Student: How can an antibody grip a surface of loops and helices where acidic side chains mingle with nonpolar ones? The target is a bacterial 2Fe-2S ferredoxin-type domain-containing protein.

Target sequence: MAVLHVTDRDGRNHTLEGAEGWRVMEILRDHGVGVEGICGGACDCATCHVIVAPDWAGRLHPAREDELLKLDELPAIEATSRLSCQILWEEALDGLTLTLAEVN

Starting antibody Fv: VH: QVQLVQSGAEVKKPGASVKVSCKAFGYKFTNYYIHWVRQAPGQGLEWVGWIRTKNGDTNYAQKFQGRVTMTRDTSISTAYMELSRLRSDDTAVYYCARQLVVDTPLFIWGQGTMVTVSS VL: DIQMTQSPSSVSASVGDRVTIACRASESIIYKLNWYQQRPGKAPQLLIYAADYLRSGVPSRFSGSGSGTDFTLTINSLQPEDFATYYCQQYYSYPFTFGGGTKLEIK

The two are predicted to dock like this:
């Protein structure tokens, strides 16, 4: 069973079971974690902004240019910032650790 | 528009130091890493290191450790690379390039700064 | 340090030709390989990242492939503007390292 570790905006820790091929945003939404706004995979929603643990950041599929453009539009990002709508879950990501970024 | 503009060419004698600047335009300077890469005449590319502009953290290639210092001034969106105790094999074009987040490529490069070290 | 071995060091080719450039890493870099084009007197320009992600604006005649240790850049139907030097670069671990370059010359 492959799991995602999330620290929400209140500092609470969650362990969420992933489903192969789901976007991380969809896993979060399905479990009721960080479910503000609508981000249908178009990379236009600040609520998708997550900070990936440093040990994990280099193990994700690389961000495409459209994700990078959306991240560049945010008022603040961190070195390991990603948009959760652009991270596709797979079993190799078992133990992926991330923190929900503050929404404005 | 996004660009990196570097300081002009330098001619130095062995034993001197050089400080190259890289000024950022058109984006939020503190959101990015600045990498430095050099290229000796007629040769390939060599990574020197990076600086995280948000906090000043650096990472230098072992070959340059002890001779290179990377700094930045966020008030003028400018990164600097200083190389000390110059020798003739430091003659190269020095490029700066930006990286948004880790594990992304260097999409935007400066125009390069030629540093010539000769007696 | 991860050594990047690039071959050939030069290629003579004609407009319309198909050219393949190889890059080998001394240890697995999974997919963390970039390809750059450099014209004389200019900064390198990114063509491909993550082995096969084509940068926006790069013509589709360029493609990348490979994983692990063996990678290729392919240029289908060469155009006059493609005559330049090409470099591979790994970003799996520091220090980042580059291949020795492949100079593509007009025949």
């Amino acid at each position: 069973m492959a799991v995602l570790h999330v620290t929400d905006r209140d500092g609470r820790n969650h362990t969420l079971e992933g489903a192969e091929g789901w976007r991380v945003m969809e896993i979060l939404r399905d479990h009721g974690v960080g479910v503000e706004g609508i981000c249908g995979g178009a990379c236009d929603c600040a609520t998708c902004h997550v900070i990936v643990a440093p040990d994990w950041a280099g193990r994700l599929h690389p961000a495409r240019e459209d994700e990078l453009l959306k991240l560049d539009e945010l008022p603040a990002i961190e070195a390991t910032s990603r948009l959760s709508c652009q991270i596709l879950w797979e079993e190799a990501l078992d133990g992926l650790t991330l923190t929900l970024a503050e929404v404005n | 528009q996004v660009q990196l503009v570097q300081s002009g060419a330098e001619v130095k004698k062995p034993g001197a130091s050089v400080k190259v600047s890289c000024k950022a335009f058109g984006y939020k300077f503190t959101n990015y890493y600045i990498h430095w890469v050099r290229q000796a005449p007629g040769q390939g590319l060599e990574w020197v290191g990076w600086i995280r502009t948000k906090n000043g953290d650096t990472n230098y290639a072992q070959k340059f450790q002890g001779r290179v210092t990377m700094t930045r001034d966020t008030s003028i969106s400018t990164a600097y690379m200083e190389l000390s105790r110059l020798r003739s094999d430091d003659t190269a074009v020095y490029y700066c390039a930006r990286q948004l987040v880790v594990d992304t490529p260097l999409f935007i490069w400066g125009q390069g700064t030629m540093v010539t070290v000769s007696s | 340090d991860i050594q990047m071995t690039q071959s050939p060091s030069s290629v003579s080719a004609s407009v319309g030709d198909r050219v393949t450039i190889a890059c080998r890493a001394s240890e697995s870099i999974i997919y963390k390989l970039n390809w750059y084009q450099q014209r004389p007197g200019k900064a390198p320009q990114l063509l491909i990242y993550a082995a096969d992600y084509l940068r926006s604006g790069v013509p589709s005649r360029f493609s990348g492939s490979g994983s692990g240790t063996d990678f290729t850049l392919t240029i289908n139907s060469l155009q006059p503007e493609d005559f330049a030097t090409y470099y591979c670069q790994q970003y799996y671990s520091y220090p980042f390292t580059f291949g020795g370059g492949t100079k593509l010359e007009i025949k």

Tutor: It must cover nonpolar groups while leaving polar ones access to partners or water. All structures and outcomes here are computed, with no experimental test behind them. H: and L: mark the antibody's heavy and light chains, each numbered sequentially; unprefixed residues are the target's.

Student: What does H:p.Arg52Ile do in CDR-H2?

Tutor: The mutant ranks about level with the start. It loses a salt bridge to Glu78 and gains no steady contact, so that bridge seems dispensable. The start remains the current lead, which only a higher-ranking mutant replaces.

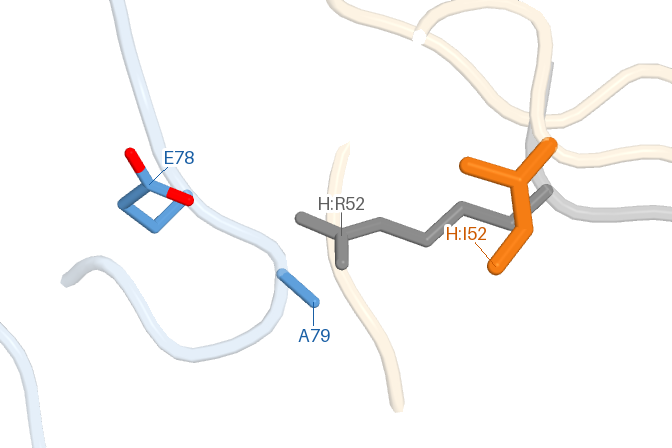
H:p.Arg52Ile near Glu78 and Ala79, with the old side chain gray, the new orange and target residues blue. Each close-up shows one of several predicted models, with close polar atoms joined by dashes; only those that persist from model to model count as bonds in the text.

Student: And H:p.Asp103Asn in CDR-H3?

Tutor: Predicted affinity is essentially unchanged. The neutral amide hydrogen-bonds to the backbone of Leu60 instead of Gly58, while L:Tyr49 loses its bond to Ala63. The negative charge appears unnecessary.

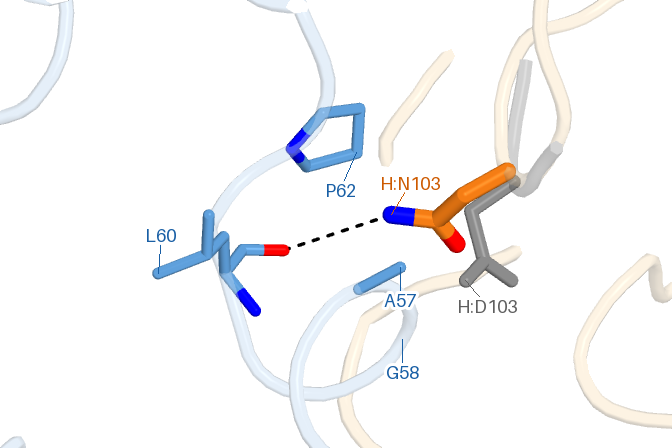
H:p.Asp103Asn near Gly58 and Leu60.

Student: What about L:p.Tyr49Ala with L:p.Tyr53Lys?

Tutor: This is expected to be a far weaker binder. Framework L:Tyr49 normally bonds to the Ala63 and Glu65 backbone, while L:Tyr53 in CDR-L2 rests against Pro62 and Arg64. Removing both rings probably strips that support, though the mutant cannot be placed reliably.

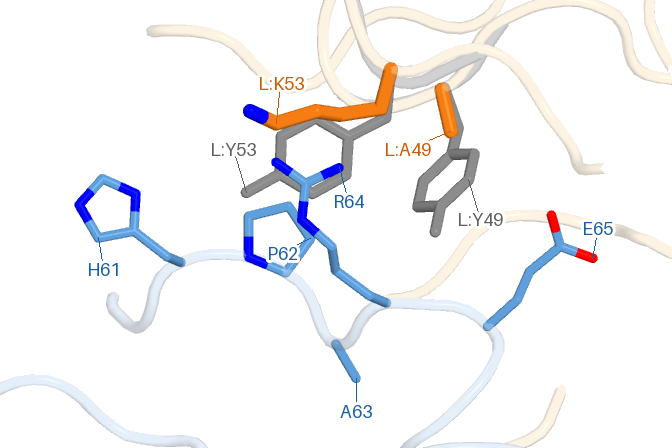
L:p.Tyr49Ala and L:p.Tyr53Lys overlaid on the earlier pose, along His61 to Glu65.

Student: How does H:p.Val101Asn fare in CDR-H3?

Tutor: It ranks far lower. Valine lies against Ala79, and the mutant's binding geometry is uncertain. A similarly sized polar amide probably suits that nonpolar contact poorly.

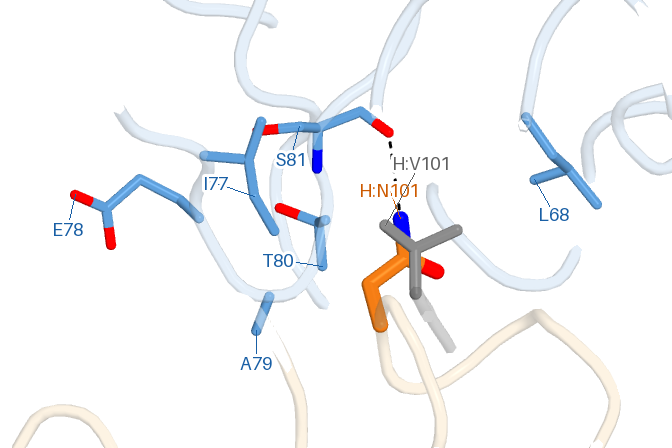
H:p.Val101Asn near Leu68 and Ala79.

Student: And H:p.Val101Pro with H:p.Asp103Ala?

Tutor: Predicted affinity is much lower, with no dependable pose. The edits replace residues that contact Ala79 and Gly58. Proline may distort the loop, but its effect is not isolated.

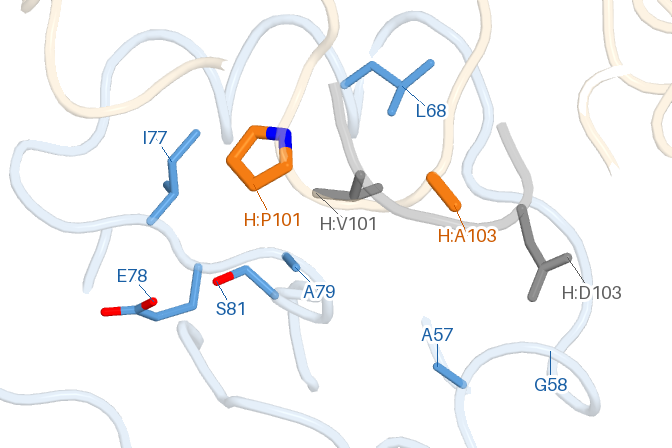
H:p.Val101Pro and H:p.Asp103Ala near Gly58, Leu68 and Ala79.

Student: What comes of H:p.Val101Ile with L:p.Tyr31Met?

Tutor: This mutant ranks higher and becomes the current lead. Isoleucine keeps the Ala79 contact and also reaches Leu68. In CDR-L1, methionine retains tyrosine's Pro62 contact but loses its bond to the Leu60 backbone. Extra nonpolar burial is a plausible cause, though either edit could contribute.

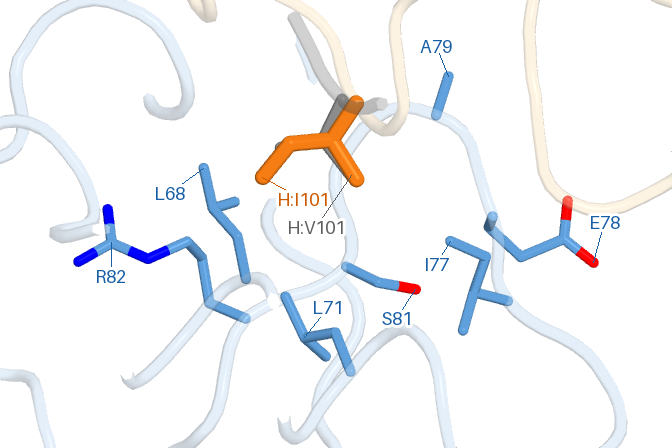
H:p.Val101Ile near Leu68 and Ala79.

Student: Then H:p.Ile101Tyr?

Tutor: It is expected to be a much weaker binder than the current lead. Its placement is unreliable, but the ring may be too bulky for the space isoleucine occupies between Leu68 and Ala79.

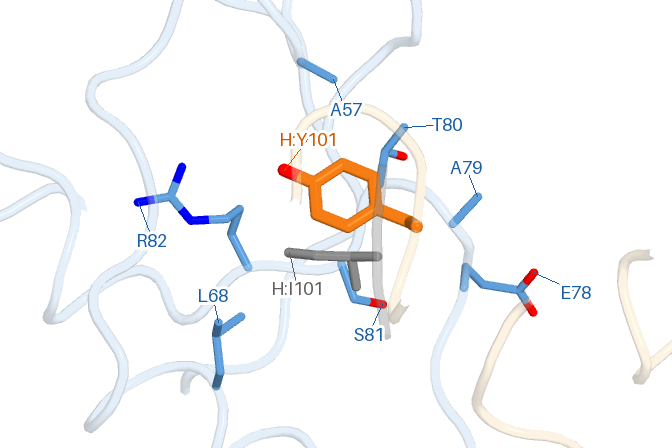
H:p.Ile101Tyr overlaid on the earlier pose, near Leu68 and Ala79.

Student: What about H:p.Lys28Val with L:p.Ser56Arg?

Tutor: The ranking holds steady, so neither is kept. In CDR-H1, valine only grazes Pro75, losing lysine's packing and hydrogen bond there. L:Arg56 bonds to Glu65 through its own backbone, as serine does, which may explain that position's tolerance.

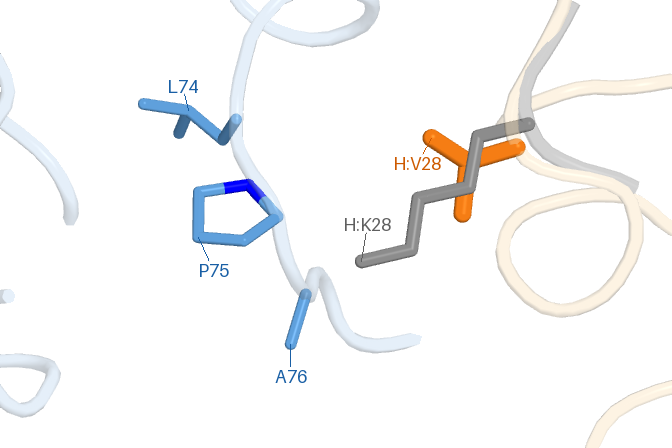
H:p.Lys28Val near Pro75.

Student: And H:p.Phe29Thr in CDR-H1?

Tutor: Predicted affinity is higher, making this the current lead. Phenylalanine has no steady target contact, and threonine merely brushes Asp72, Leu74, Pro75 and Ile77. L:Tyr49 gains contact with Arg64, but H:Asn31 loses its bond to Leu74 and H:Tyr32 releases Asp72. The loop may resettle; these contacts do not clearly explain the gain.

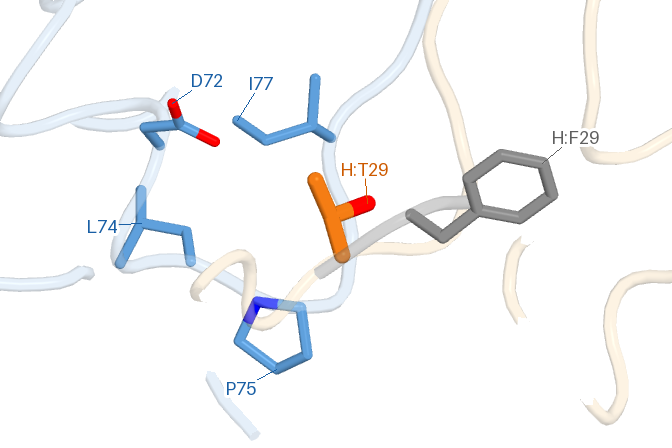
H:p.Phe29Thr near Asp72, Leu74, Pro75 and Ile77, with the old binder overlaid on the new pose.

Student: What does H:p.Asp103Val do?

Tutor: The mutant ranks far lower. Aspartate only skims Ala57 and Gly58, whereas valine settles against Leu68. Its CDR-H3 neighbours gain contacts, but H:Tyr33 leaves Ala79, and H:Arg52 and H:Lys54 lose their Glu78 salt bridges. Valine may pull the interface into a less favorable arrangement.

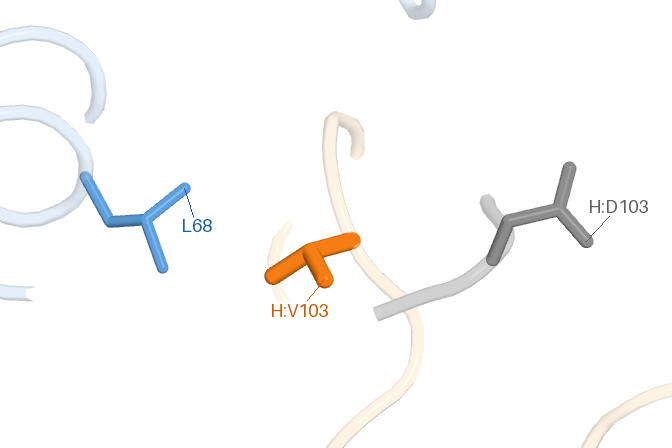
H:p.Asp103Val near Leu68, with the old binder overlaid on the new pose.

Student: How about H:p.Arg52Tyr?

Tutor: This is expected to be a stronger binder and becomes the current lead. Tyrosine trades the Glu78 salt bridge for packing against Ala79 and a hydrogen bond to its backbone, while H:Leu100 gains contact with Leu68. Since isoleucine here makes little difference, the benefit probably comes from the new contacts rather than from removing arginine.

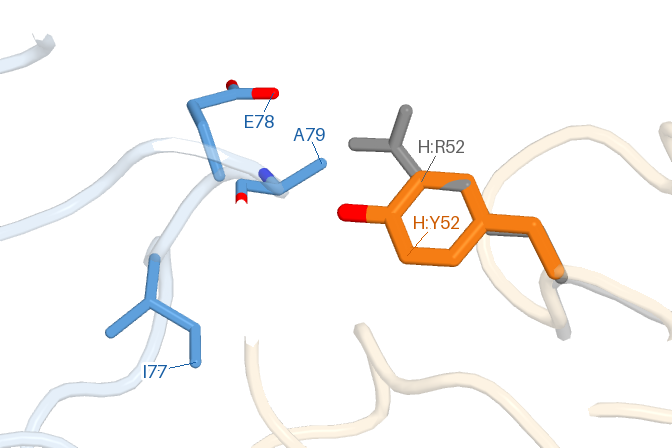
H:p.Arg52Tyr near Glu78 and Ala79.

Student: And H:p.Asp103Ala with L:p.Lys32Gly?

Tutor: Predicted affinity stays about the same, and the current lead stands. Both original residues, in CDR-H3 and CDR-L1, hydrogen-bond to the Gly58 backbone; neither replacement holds a contact. Those bonds seem to add little, perhaps because water substitutes readily.

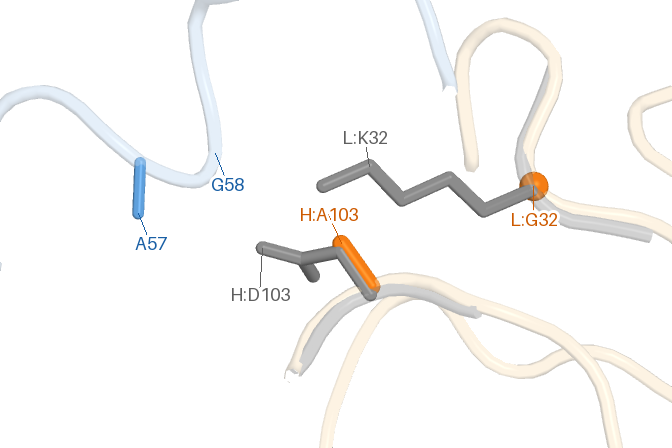
H:p.Asp103Ala and L:p.Lys32Gly near Ala57 and Gly58.

Student: What happens with L:p.Tyr49Phe and L:p.Arg55Glu?

Tutor: The pair ranks lower. Phenylalanine lacks tyrosine's bond to the Glu65 backbone and touches Pro62 instead of Arg64. In CDR-L2, a salt bridge to Glu65 gives way to neighbouring negative charges. H:Phe107 also leaves Glu65, while L:Ser56 swaps one bond to it for another. Repulsion and lost bonding could both matter.

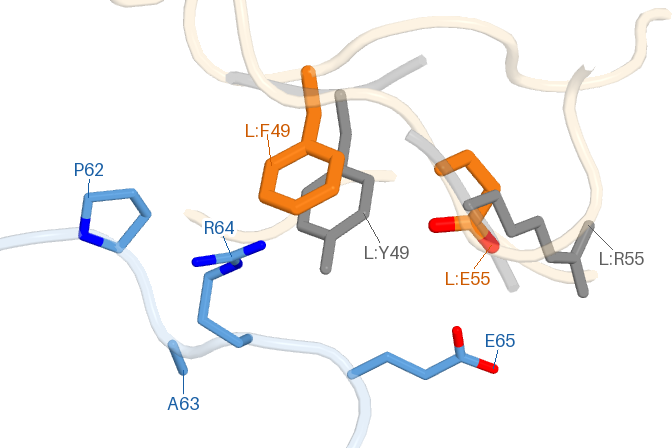
L:p.Tyr49Phe and L:p.Arg55Glu near Pro62, Arg64 and Glu65.

Student: And L:p.Tyr53Asn with L:p.Arg55Phe?

Tutor: Predicted affinity is lower. Asparagine scarcely reaches Pro62 and Arg64, which tyrosine covers. Phenylalanine touches Glu65 but cannot replace arginine's salt bridge, and H:Phe107 loses contact there. A new bond from L:Ser56 to Glu65 apparently fails to compensate.

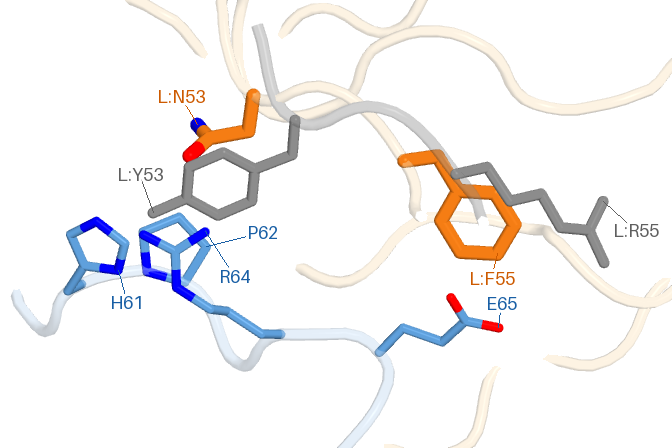
L:p.Tyr53Asn and L:p.Arg55Phe near Pro62, Arg64 and Glu65.

Student: What about H:p.Phe107Leu with L:p.Ser93Asp?

Tutor: It ranks alongside the current lead and is not kept. In CDR-H3, leucine loses the Glu65 contact but preserves that with Leu68, so a smaller nonpolar group seems adequate. Neither residue at the CDR-L3 position steadily touches the target.

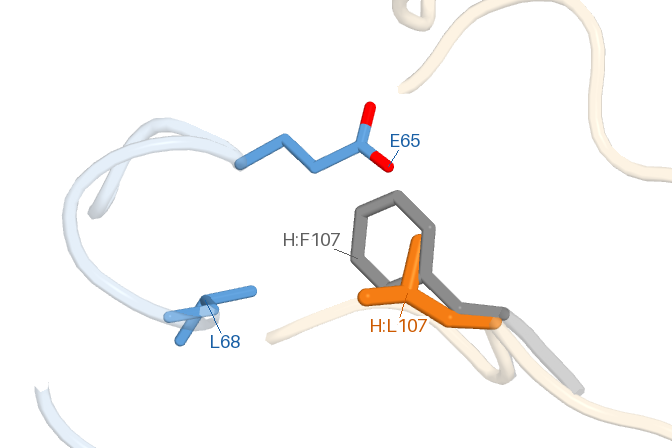
H:p.Phe107Leu near Glu65 and Leu68.

Student: And H:p.Asn31Phe with H:p.Phe107Lys?

Tutor: A weaker binder is expected. In CDR-H1, phenylalanine meets Ala76, giving up asparagine's packing and hydrogen bond at Ile77. Lysine forms a salt bridge with Glu65 but abandons Leu68. Smaller changes include new bonds to the Leu74 and Ala63 backbone and a lost Arg64 contact. Either edit could be responsible.

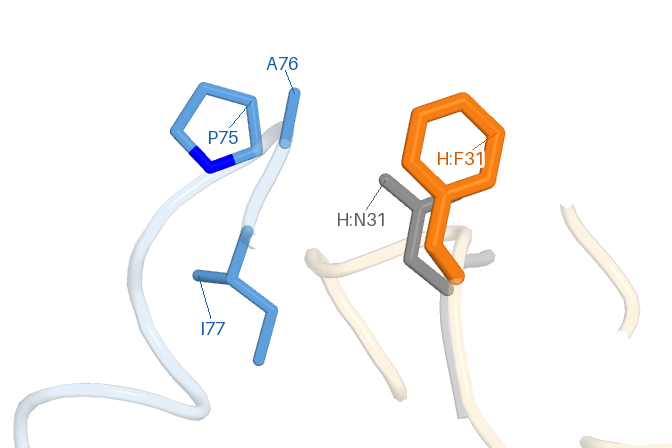
H:p.Asn31Phe near Ala76 and Ile77.

Student: How do H:p.Ile101His and L:p.Tyr53Gln fare?

Tutor: Together they rank far lower, without a trustworthy pose. Isoleucine nestles among Leu68, Ala79 and Ser81, and tyrosine covers Pro62 and Arg64. More polar replacements plausibly disrupt one or both patches.

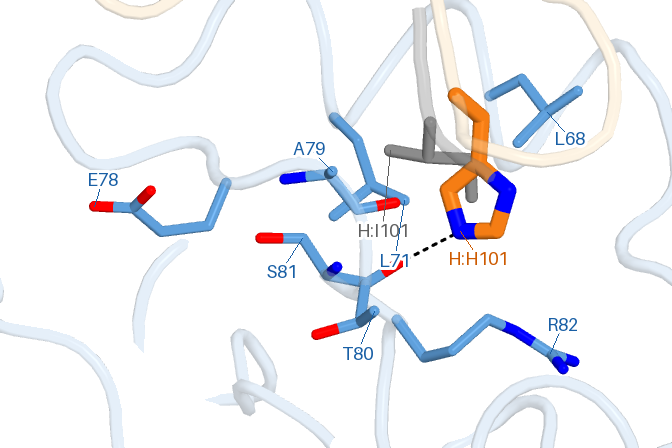
H:p.Ile101His near Leu68, Ala79 and Ser81.

Student: And the reversal L:p.Met31Tyr?

Tutor: Predicted affinity hardly moves, so methionine stays. It has no steady contact by now, while tyrosine restores the Leu60 bond and Pro62 packing. This indifference suggests that H:p.Val101Ile drives the earlier paired gain.

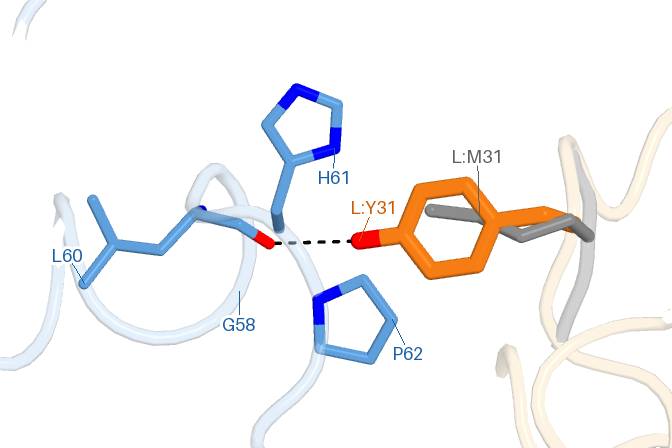
L:p.Met31Tyr near Leu60 and Pro62.

Student: Which design ranks highest overall?

Tutor: The one carrying H:p.Phe29Thr, H:p.Arg52Tyr, H:p.Val101Ile and L:p.Tyr31Met. Its predicted affinity is far higher than the start's, and its interface is confidently modelled.

Its sequence: VH: QVQLVQSGAEVKKPGASVKVSCKAFGYKTTNYYIHWVRQAPGQGLEWVGWIYTKNGDTNYAQKFQGRVTMTRDTSISTAYMELSRLRSDDTAVYYCARQLIVDTPLFIWGQGTMVTVSS VL: DIQMTQSPSSVSASVGDRVTIACRASESIIMKLNWYQQRPGKAPQLLIYAADYLRSGVPSRFSGSGSGTDFTLTINSLQPEDFATYYCQQYYSYPFTFGGGTKLEIK

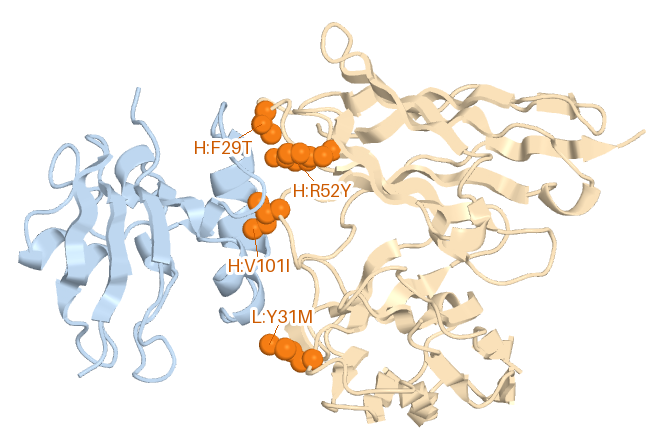
The final complex, with the target pale blue, the binder pale orange and side chains differing from the start as orange spheres.

Student: What does this target want from a binder?

Tutor: The predictions favor a nonpolar CDR-H3 across Leu68 and Ala79: H:Leu100, H:Ile101, H:Val102 with its backbone bond to Ala79, and H:Phe107 or leucine. They also favor H:Tyr52, which combines packing with hydrogen bonding, and H:Thr29, for unclear reasons. Along Pro62 to Glu65, they support aromatic L:Tyr49 and L:Tyr53 and positive L:Arg55, though only through paired edits.

The Gly58 bonds and the H:Arg52 salt bridge look optional. The predictions argue against polar or bulky replacements for H:Ile101, valine in place of H:Asp103 and, less certainly, a negative charge beside Glu65.